# Editing a minibinder against a Cyanovirin-N domain-containing protein

The target is a Cyanovirin-N domain-containing protein from leotiomyceta.

Target sequence: MSFHESATHIELEDGHILKAVLRNEDGDEQESTLDLNTIIGNNDGHFYWEGENFHESASDISFEREGDEETPVLRAVLGNVEGEGQDADINLAERITNINGELVFQ

Starting binder: SRAREERRLERNAANAKEYYMKAREVLERLEASGKSGAGEKIARVQKNLDYYYRQWMDAEEQLEELRAAA

Modelled complex:
Amino acid sequence: MSFHESATHIELEDGHILKAVLRNEDGDEQESTLDLNTIIGNNDGHFYWEGENFHESASDISFEREGDEETPVLRAVLGNVEGEGQDADINLAERITNINGELVFQ
Amino acid sequence: SRAREERRLERNAANAKEYYMKAREVLERLEASGKSGAGEKIARVQKNLDYYYRQWMDAEEQLEELRAAA
């Protein structure tokens, strides 16, 4: 199950720490964090899953819930190899799930 | 699995090395051009060069550790 569908609150702290209040299997709410720097990198101005430390090469970092499905989208300006800033986005629901109230990269 | 993790690290090291080499070529070109006003772009390319070098070295180090733990 995508984490945003069972979350009551989602935010991005310090530009790289995903923080959510998630419903666990007991029906209780619990807070969970996941440092996106451990699972997302920058490949020539594009977000890259299974990379690292994207925020070191990023500016204008934002998080929004977009569209009718309130998709959890991370956006930033990522530096490319030419030294230019490139608008980038990534759907965090692609690889992040809620497992018993915890954010898990899968 | 260990094999999947090894393939991931190998892919990450190869990708980072490729982008490091490209960024280095860009930096050399910019420095050789002598254009006034290139300093800000040189700084941005240098930052990207440092990022890819770190990703490359970190992936190689993790590979060494993974293989030594077998």

Every structure and binding outcome here is a prediction from a modelled interface, not a measurement.

## 1. N12I

Binder N12, in helix 1, hydrogen-bonds to the target's Y48 and E50 backbone. What happens with isoleucine in its place?

Prediction: The variant is far less likely to bind, by the model, and has no reliable placement on the target. Isoleucine's side chain cannot form hydrogen bonds, so the edit probably removes a polar anchor.

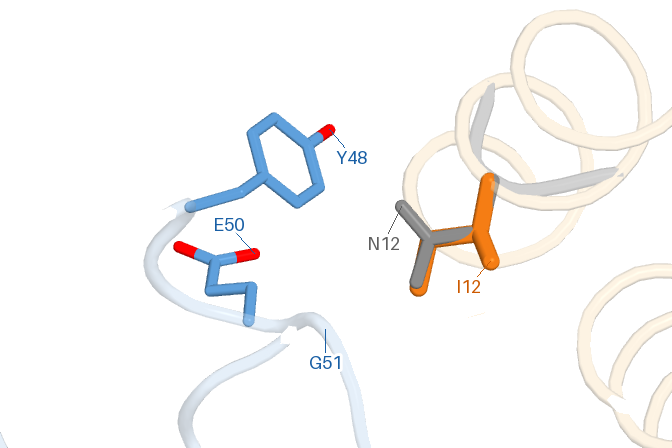
N12I overlaid on the earlier design's pose, with the old side chain gray, the new one orange and target Y48, E50 and G51 blue. Dashes in these pictures mark polar contacts in a single prediction; the text counts only contacts that most of the models share.

## 2. R11H

Binder R11 hydrogen-bonds to target Y48 and forms a salt bridge with target E50. How does histidine compare?

Prediction: Expected affinity is about the same, so the starting design remains the running best. H11 loses the salt bridge but bonds to and rests against Y48, while binder N15 gains a hydrogen bond to target N43. These changes may offset each other.

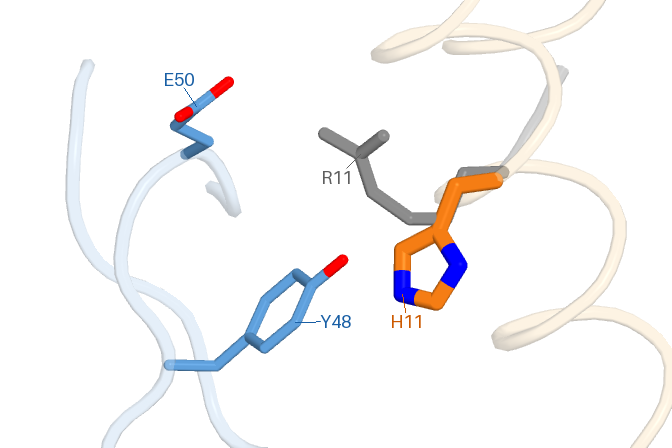
R11H beside target Y48 and E50.

## 3. Y51S

In helix 2, binder Y51 lies against target N42, N53 and S57 and hydrogen-bonds to the backbone of target N42 and E52. What does the smaller serine do?

Prediction: It is predicted to bind worse, and its pose is uncertain. Serine keeps a hydroxyl but probably cannot cover the surface that the ring does.

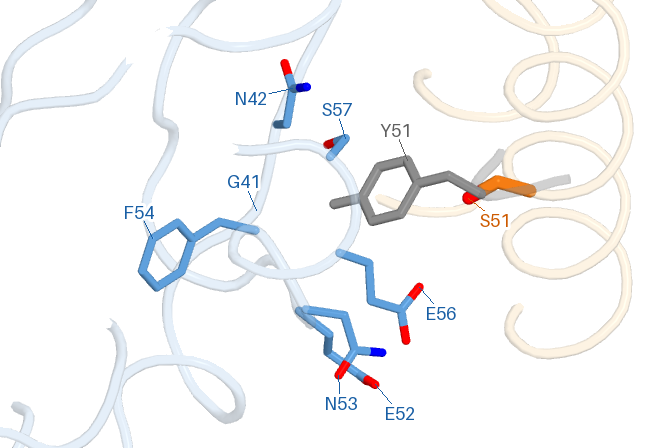
Y51S with target residues including N42, E52, N53 and S57.

## 4. Y51W

What if the same tyrosine, lying over target N42, N53 and S57, becomes the larger tryptophan?

Prediction: Predicted affinity is lower, and the model settles on no clear arrangement. Aromatic character alone seems insufficient, perhaps because the fused rings fit this site poorly.

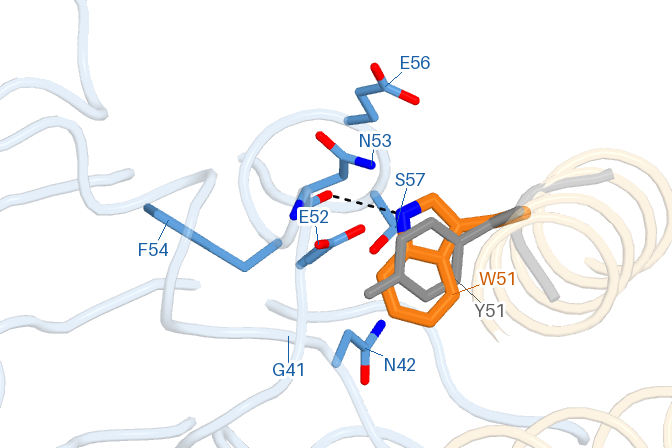
Y51W near target N42, N53, E56 and S57.

## 5. Y52F

Binder Y52 touches target V81 and hydrogen-bonds to the backbone of target N42 and D44. What follows when phenylalanine replaces it, removing the hydroxyl?

Prediction: The variant is predicted to bind far better and becomes the running best. F52 sits against target D44 and V81. Binder K22 and A23 now also meet V81, and binder V45 meets target G83. Losing the hydroxyl may let both helices settle closer, outweighing the lost hydrogen bonds.

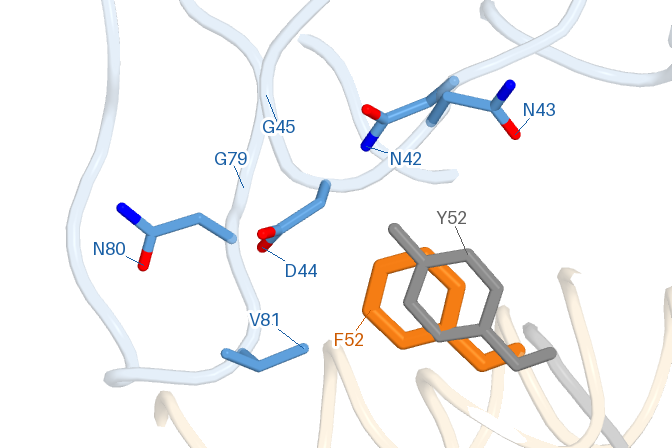
Y52F among target N42, D44, N80 and V81.

## 6. Y19N

Binder Y19, in helix 1, rests against target N43, D44 and V81. How does a small, polar asparagine fare here?

Prediction: Predicted affinity is higher, and Y19N joins Y52F in the running best. N19 still touches D44 and V81 and adds a hydrogen bond to N43, which plausibly explains the gain. Shifts around target E52 may contribute too: it gains a salt bridge with binder R8 and is no longer close to the like charge of binder D58.

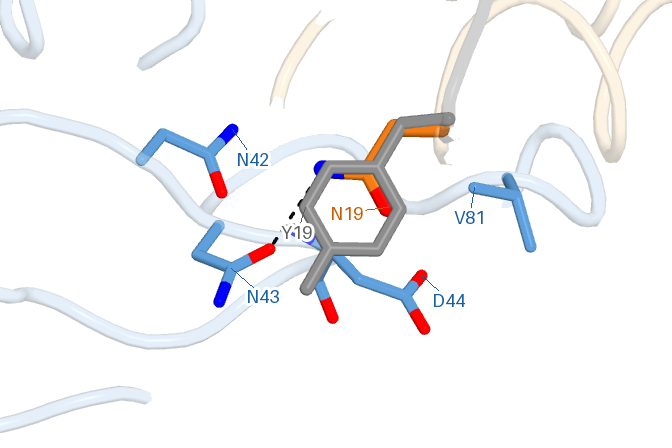
Y19N with target N42, N43, D44 and V81.

## 7. A23W

The methyl group of binder A23 touches target V81. What does tryptophan do in that spot?

Prediction: The edit is predicted to weaken binding greatly, leaving no dependable pose. Such a large side chain probably cannot fit where helix 1 approaches the target's V81 loop.

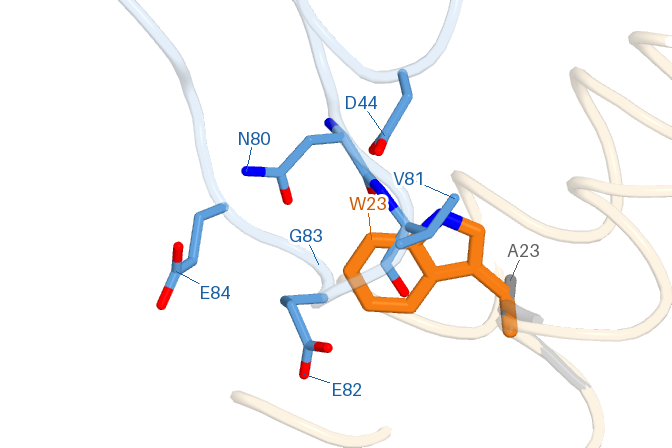
A23W overlaid on the earlier design's pose, near target D44, V81 and E82.

## 8. Q62R

Binder Q62, late in helix 2, hydrogen-bonds to target E52. Does a positively charged arginine change the picture?

Prediction: Modelled affinity hardly moves, and Q62 stays. R62 forms a salt bridge with E52, which may be worth no more than the hydrogen bond because water competes for charged groups.

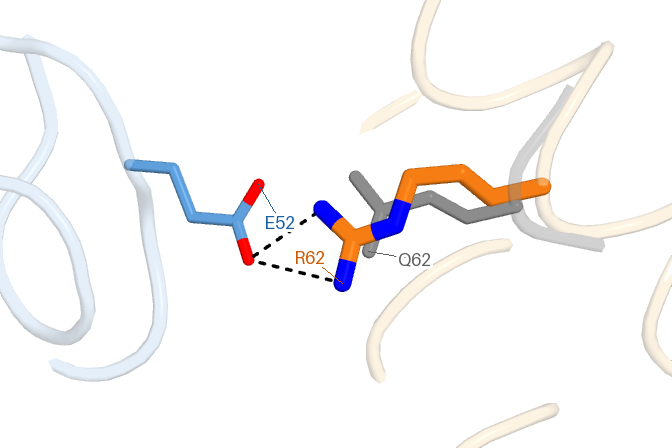
Q62R next to target E52.

## 9. F52W

In the running best, binder F52 contacts target D44, N80 and V81. What is the effect of tryptophan?

Prediction: The variant is less likely to bind, by the model. W52 keeps those contacts and hydrogen-bonds to the target's N42 backbone, as tyrosine did. Both trail phenylalanine, suggesting that a compact, nonpolar ring matters more here than that bond.

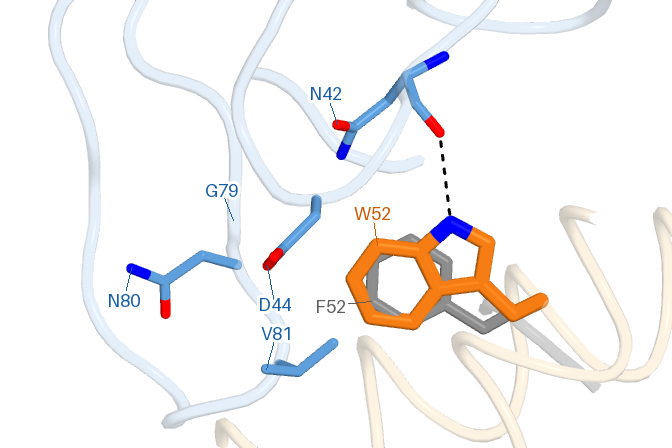
F52W among target N42, D44, N80 and V81.

## 10. R44K

Binder R44, in helix 2, lies against target G83 and hydrogen-bonds to its backbone. What about lysine, shorter but equally charged?

Prediction: Binding is predicted to be about as strong, and R44 is retained. K44 touches G83 without the hydrogen bond, so that bond appears dispensable.

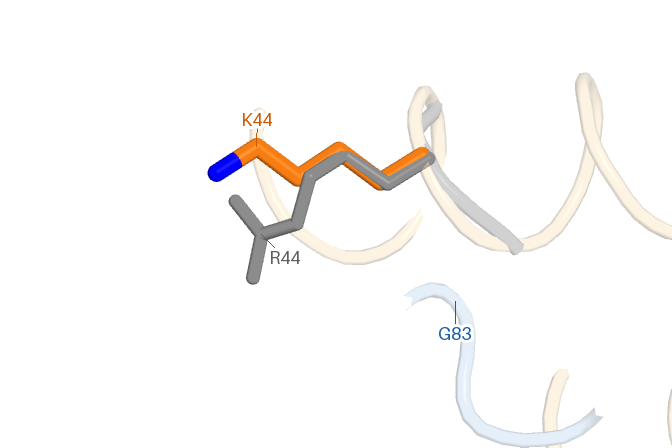
R44K beside target G83.

## 11. A23Y

Binder A23 still sits against target V81. How does tyrosine, with its single ring, fare there?

Prediction: Predicted affinity is far lower, and the model cannot place the binder with confidence. As with tryptophan, crowding is the likely cause.

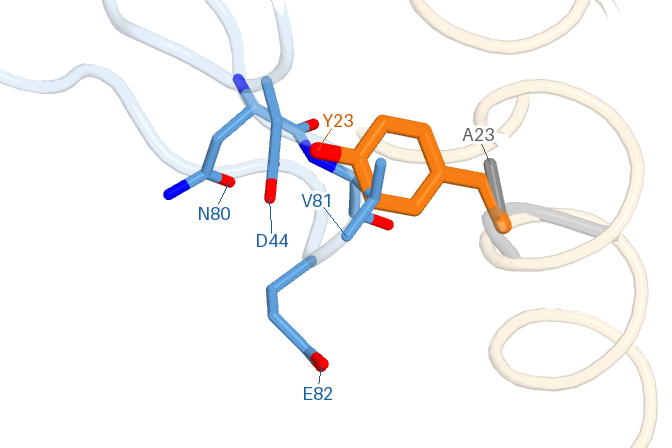
A23Y overlaid on the earlier design's pose, with target D44, N80, V81 and E82.

## 12. Y51F

Binder Y51 now covers target N42, N53, E56 and S57 and hydrogen-bonds to the N53 backbone. What happens when it becomes phenylalanine?

Prediction: Expected affinity is essentially unchanged, so Y51 stays. F51 loses the N53 contacts but keeps the rest. Taken with serine and tryptophan, this suggests that the six-membered ring matters and the hydroxyl is optional.

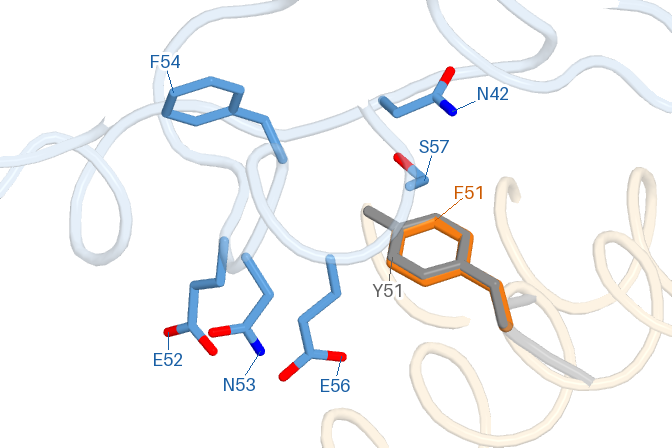
Y51F near target N42, N53, E56 and S57.

## 13. A23V

Valine adds two methyl groups to alanine. What does it do at binder A23, facing target V81?

Prediction: This variant is predicted to bind worse. V23 still touches V81, but binder F52 loses its packing against target N80 and V81, as does binder R44 against target G83. Even modest bulk seems to shift the helices, and new links from binder K41 to target E82 and E84 apparently do not compensate.

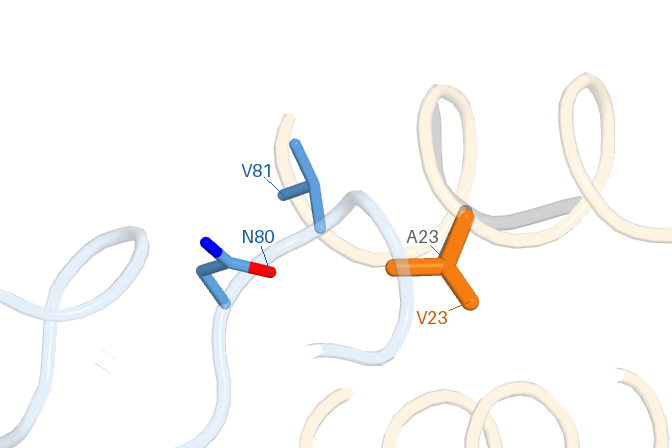
A23V beside target N80 and V81.

## 14. N19L

Binder N19 hydrogen-bonds to target N43 and touches target D44 and V81. How does leucine, similar in size but nonpolar, compare?

Prediction: The edit is predicted to weaken binding. L19 meets the same residues without the hydrogen bond, and binder R8 loses its salt bridge to target E52. With tyrosine also behind asparagine, the site seems to prefer a small polar amide.

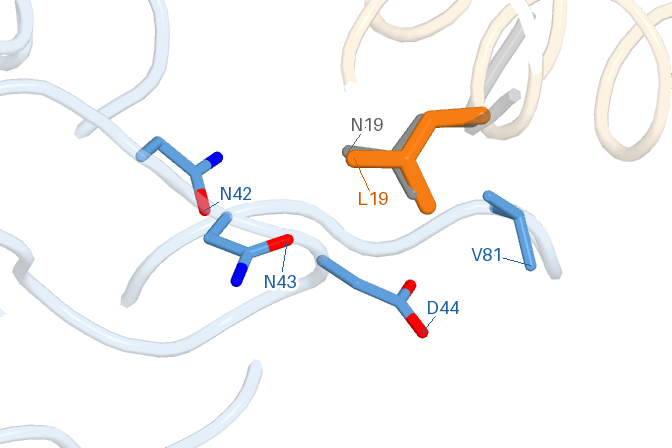
N19L with target N42, N43, D44 and V81.

## 15. N15I

In the running best, binder N15 only grazes target N43. What does isoleucine do at this helix 1 position?

Prediction: The variant is more likely to bind, by the model, and becomes the running best. I15 nestles against target N43 and Y48. Its branched hydrocarbon probably fills underused space beside the aromatic ring.

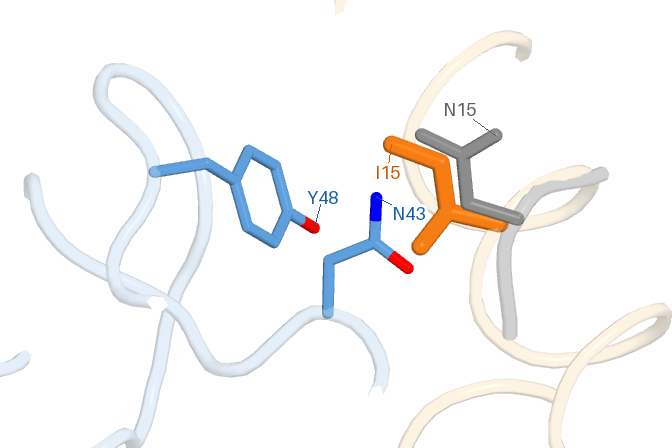
N15I with target N43 and Y48.

## 16. D58L

Binder D58, in helix 2, makes only glancing contact with target N53. What comes of exchanging it for leucine?

Prediction: Computed affinity stays about level, and the edit is not carried forward. L58 merely brushes target E52 and N53, probably too lightly for its nonpolar surface to count.

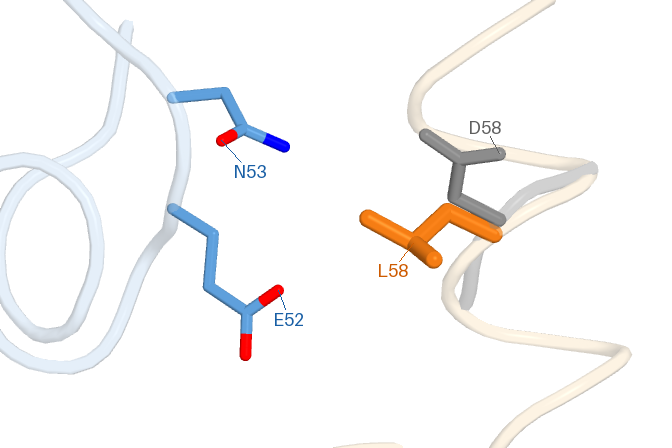
D58L near target E52 and N53.

## 17. K22R

Binder K22, in helix 1, leans on target V81. How does arginine behave there?

Prediction: It is predicted to bind about equally well, so K22 remains. R22 keeps the V81 contact and adds a salt bridge with target D44. The contacts do not explain why this brings no gain.

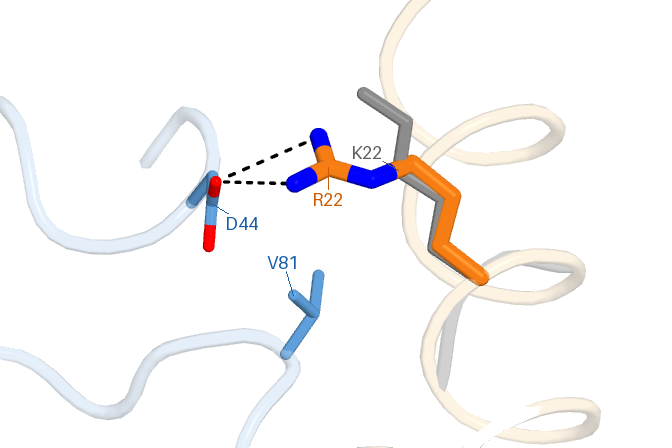
K22R beside target D44 and V81.

## What the target wants from a binder

The overall best design carries Y52F, Y19N and N15I. It has a confidently modelled interface and is predicted to bind far better than the start.

Final binder: SRAREERRLERNAAIAKENYMKAREVLERLEASGKSGAGEKIARVQKNLDYFYRQWMDAEEQLEELRAAA

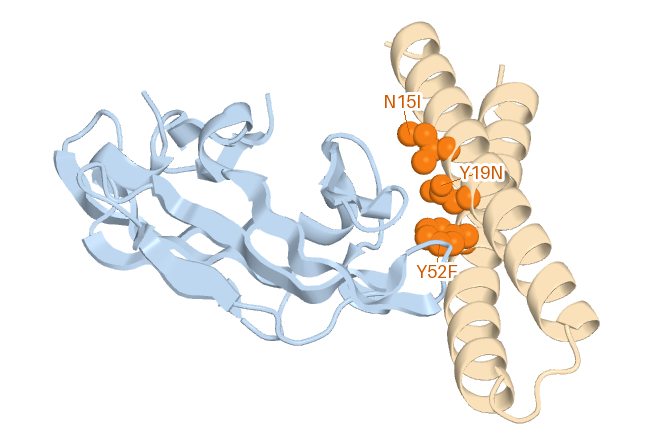
The final complex, with the target pale blue, the binder pale orange and the side chains from N15I, Y19N and Y52F as orange spheres.

On binder helix 1, the predictions favor asparagine at 12, bonding to the target's Y48 and E50 backbone, and at 19, bonding to target N43. Between them they favor a nonpolar isoleucine at 15, against target N43 and Y48. Position 23, facing target V81, does best as a small alanine.

On helix 2, they favor six-membered aromatic rings: tyrosine or phenylalanine at 51, over target N42, E56 and S57, and phenylalanine at 52, against target N80 and V81.

The predictions argue against added bulk at binder position 23, the nonpolar replacements tried at 12 and 19, serine at 51, and tryptophan at 51 or 52. Edits involving charged residues at 11, 22, 44, 58 and 62 leave predicted affinity about the same, even when they add a salt bridge. The model appears to reward a close fit around target V81, N43 and Y48 more than extra charge pairing.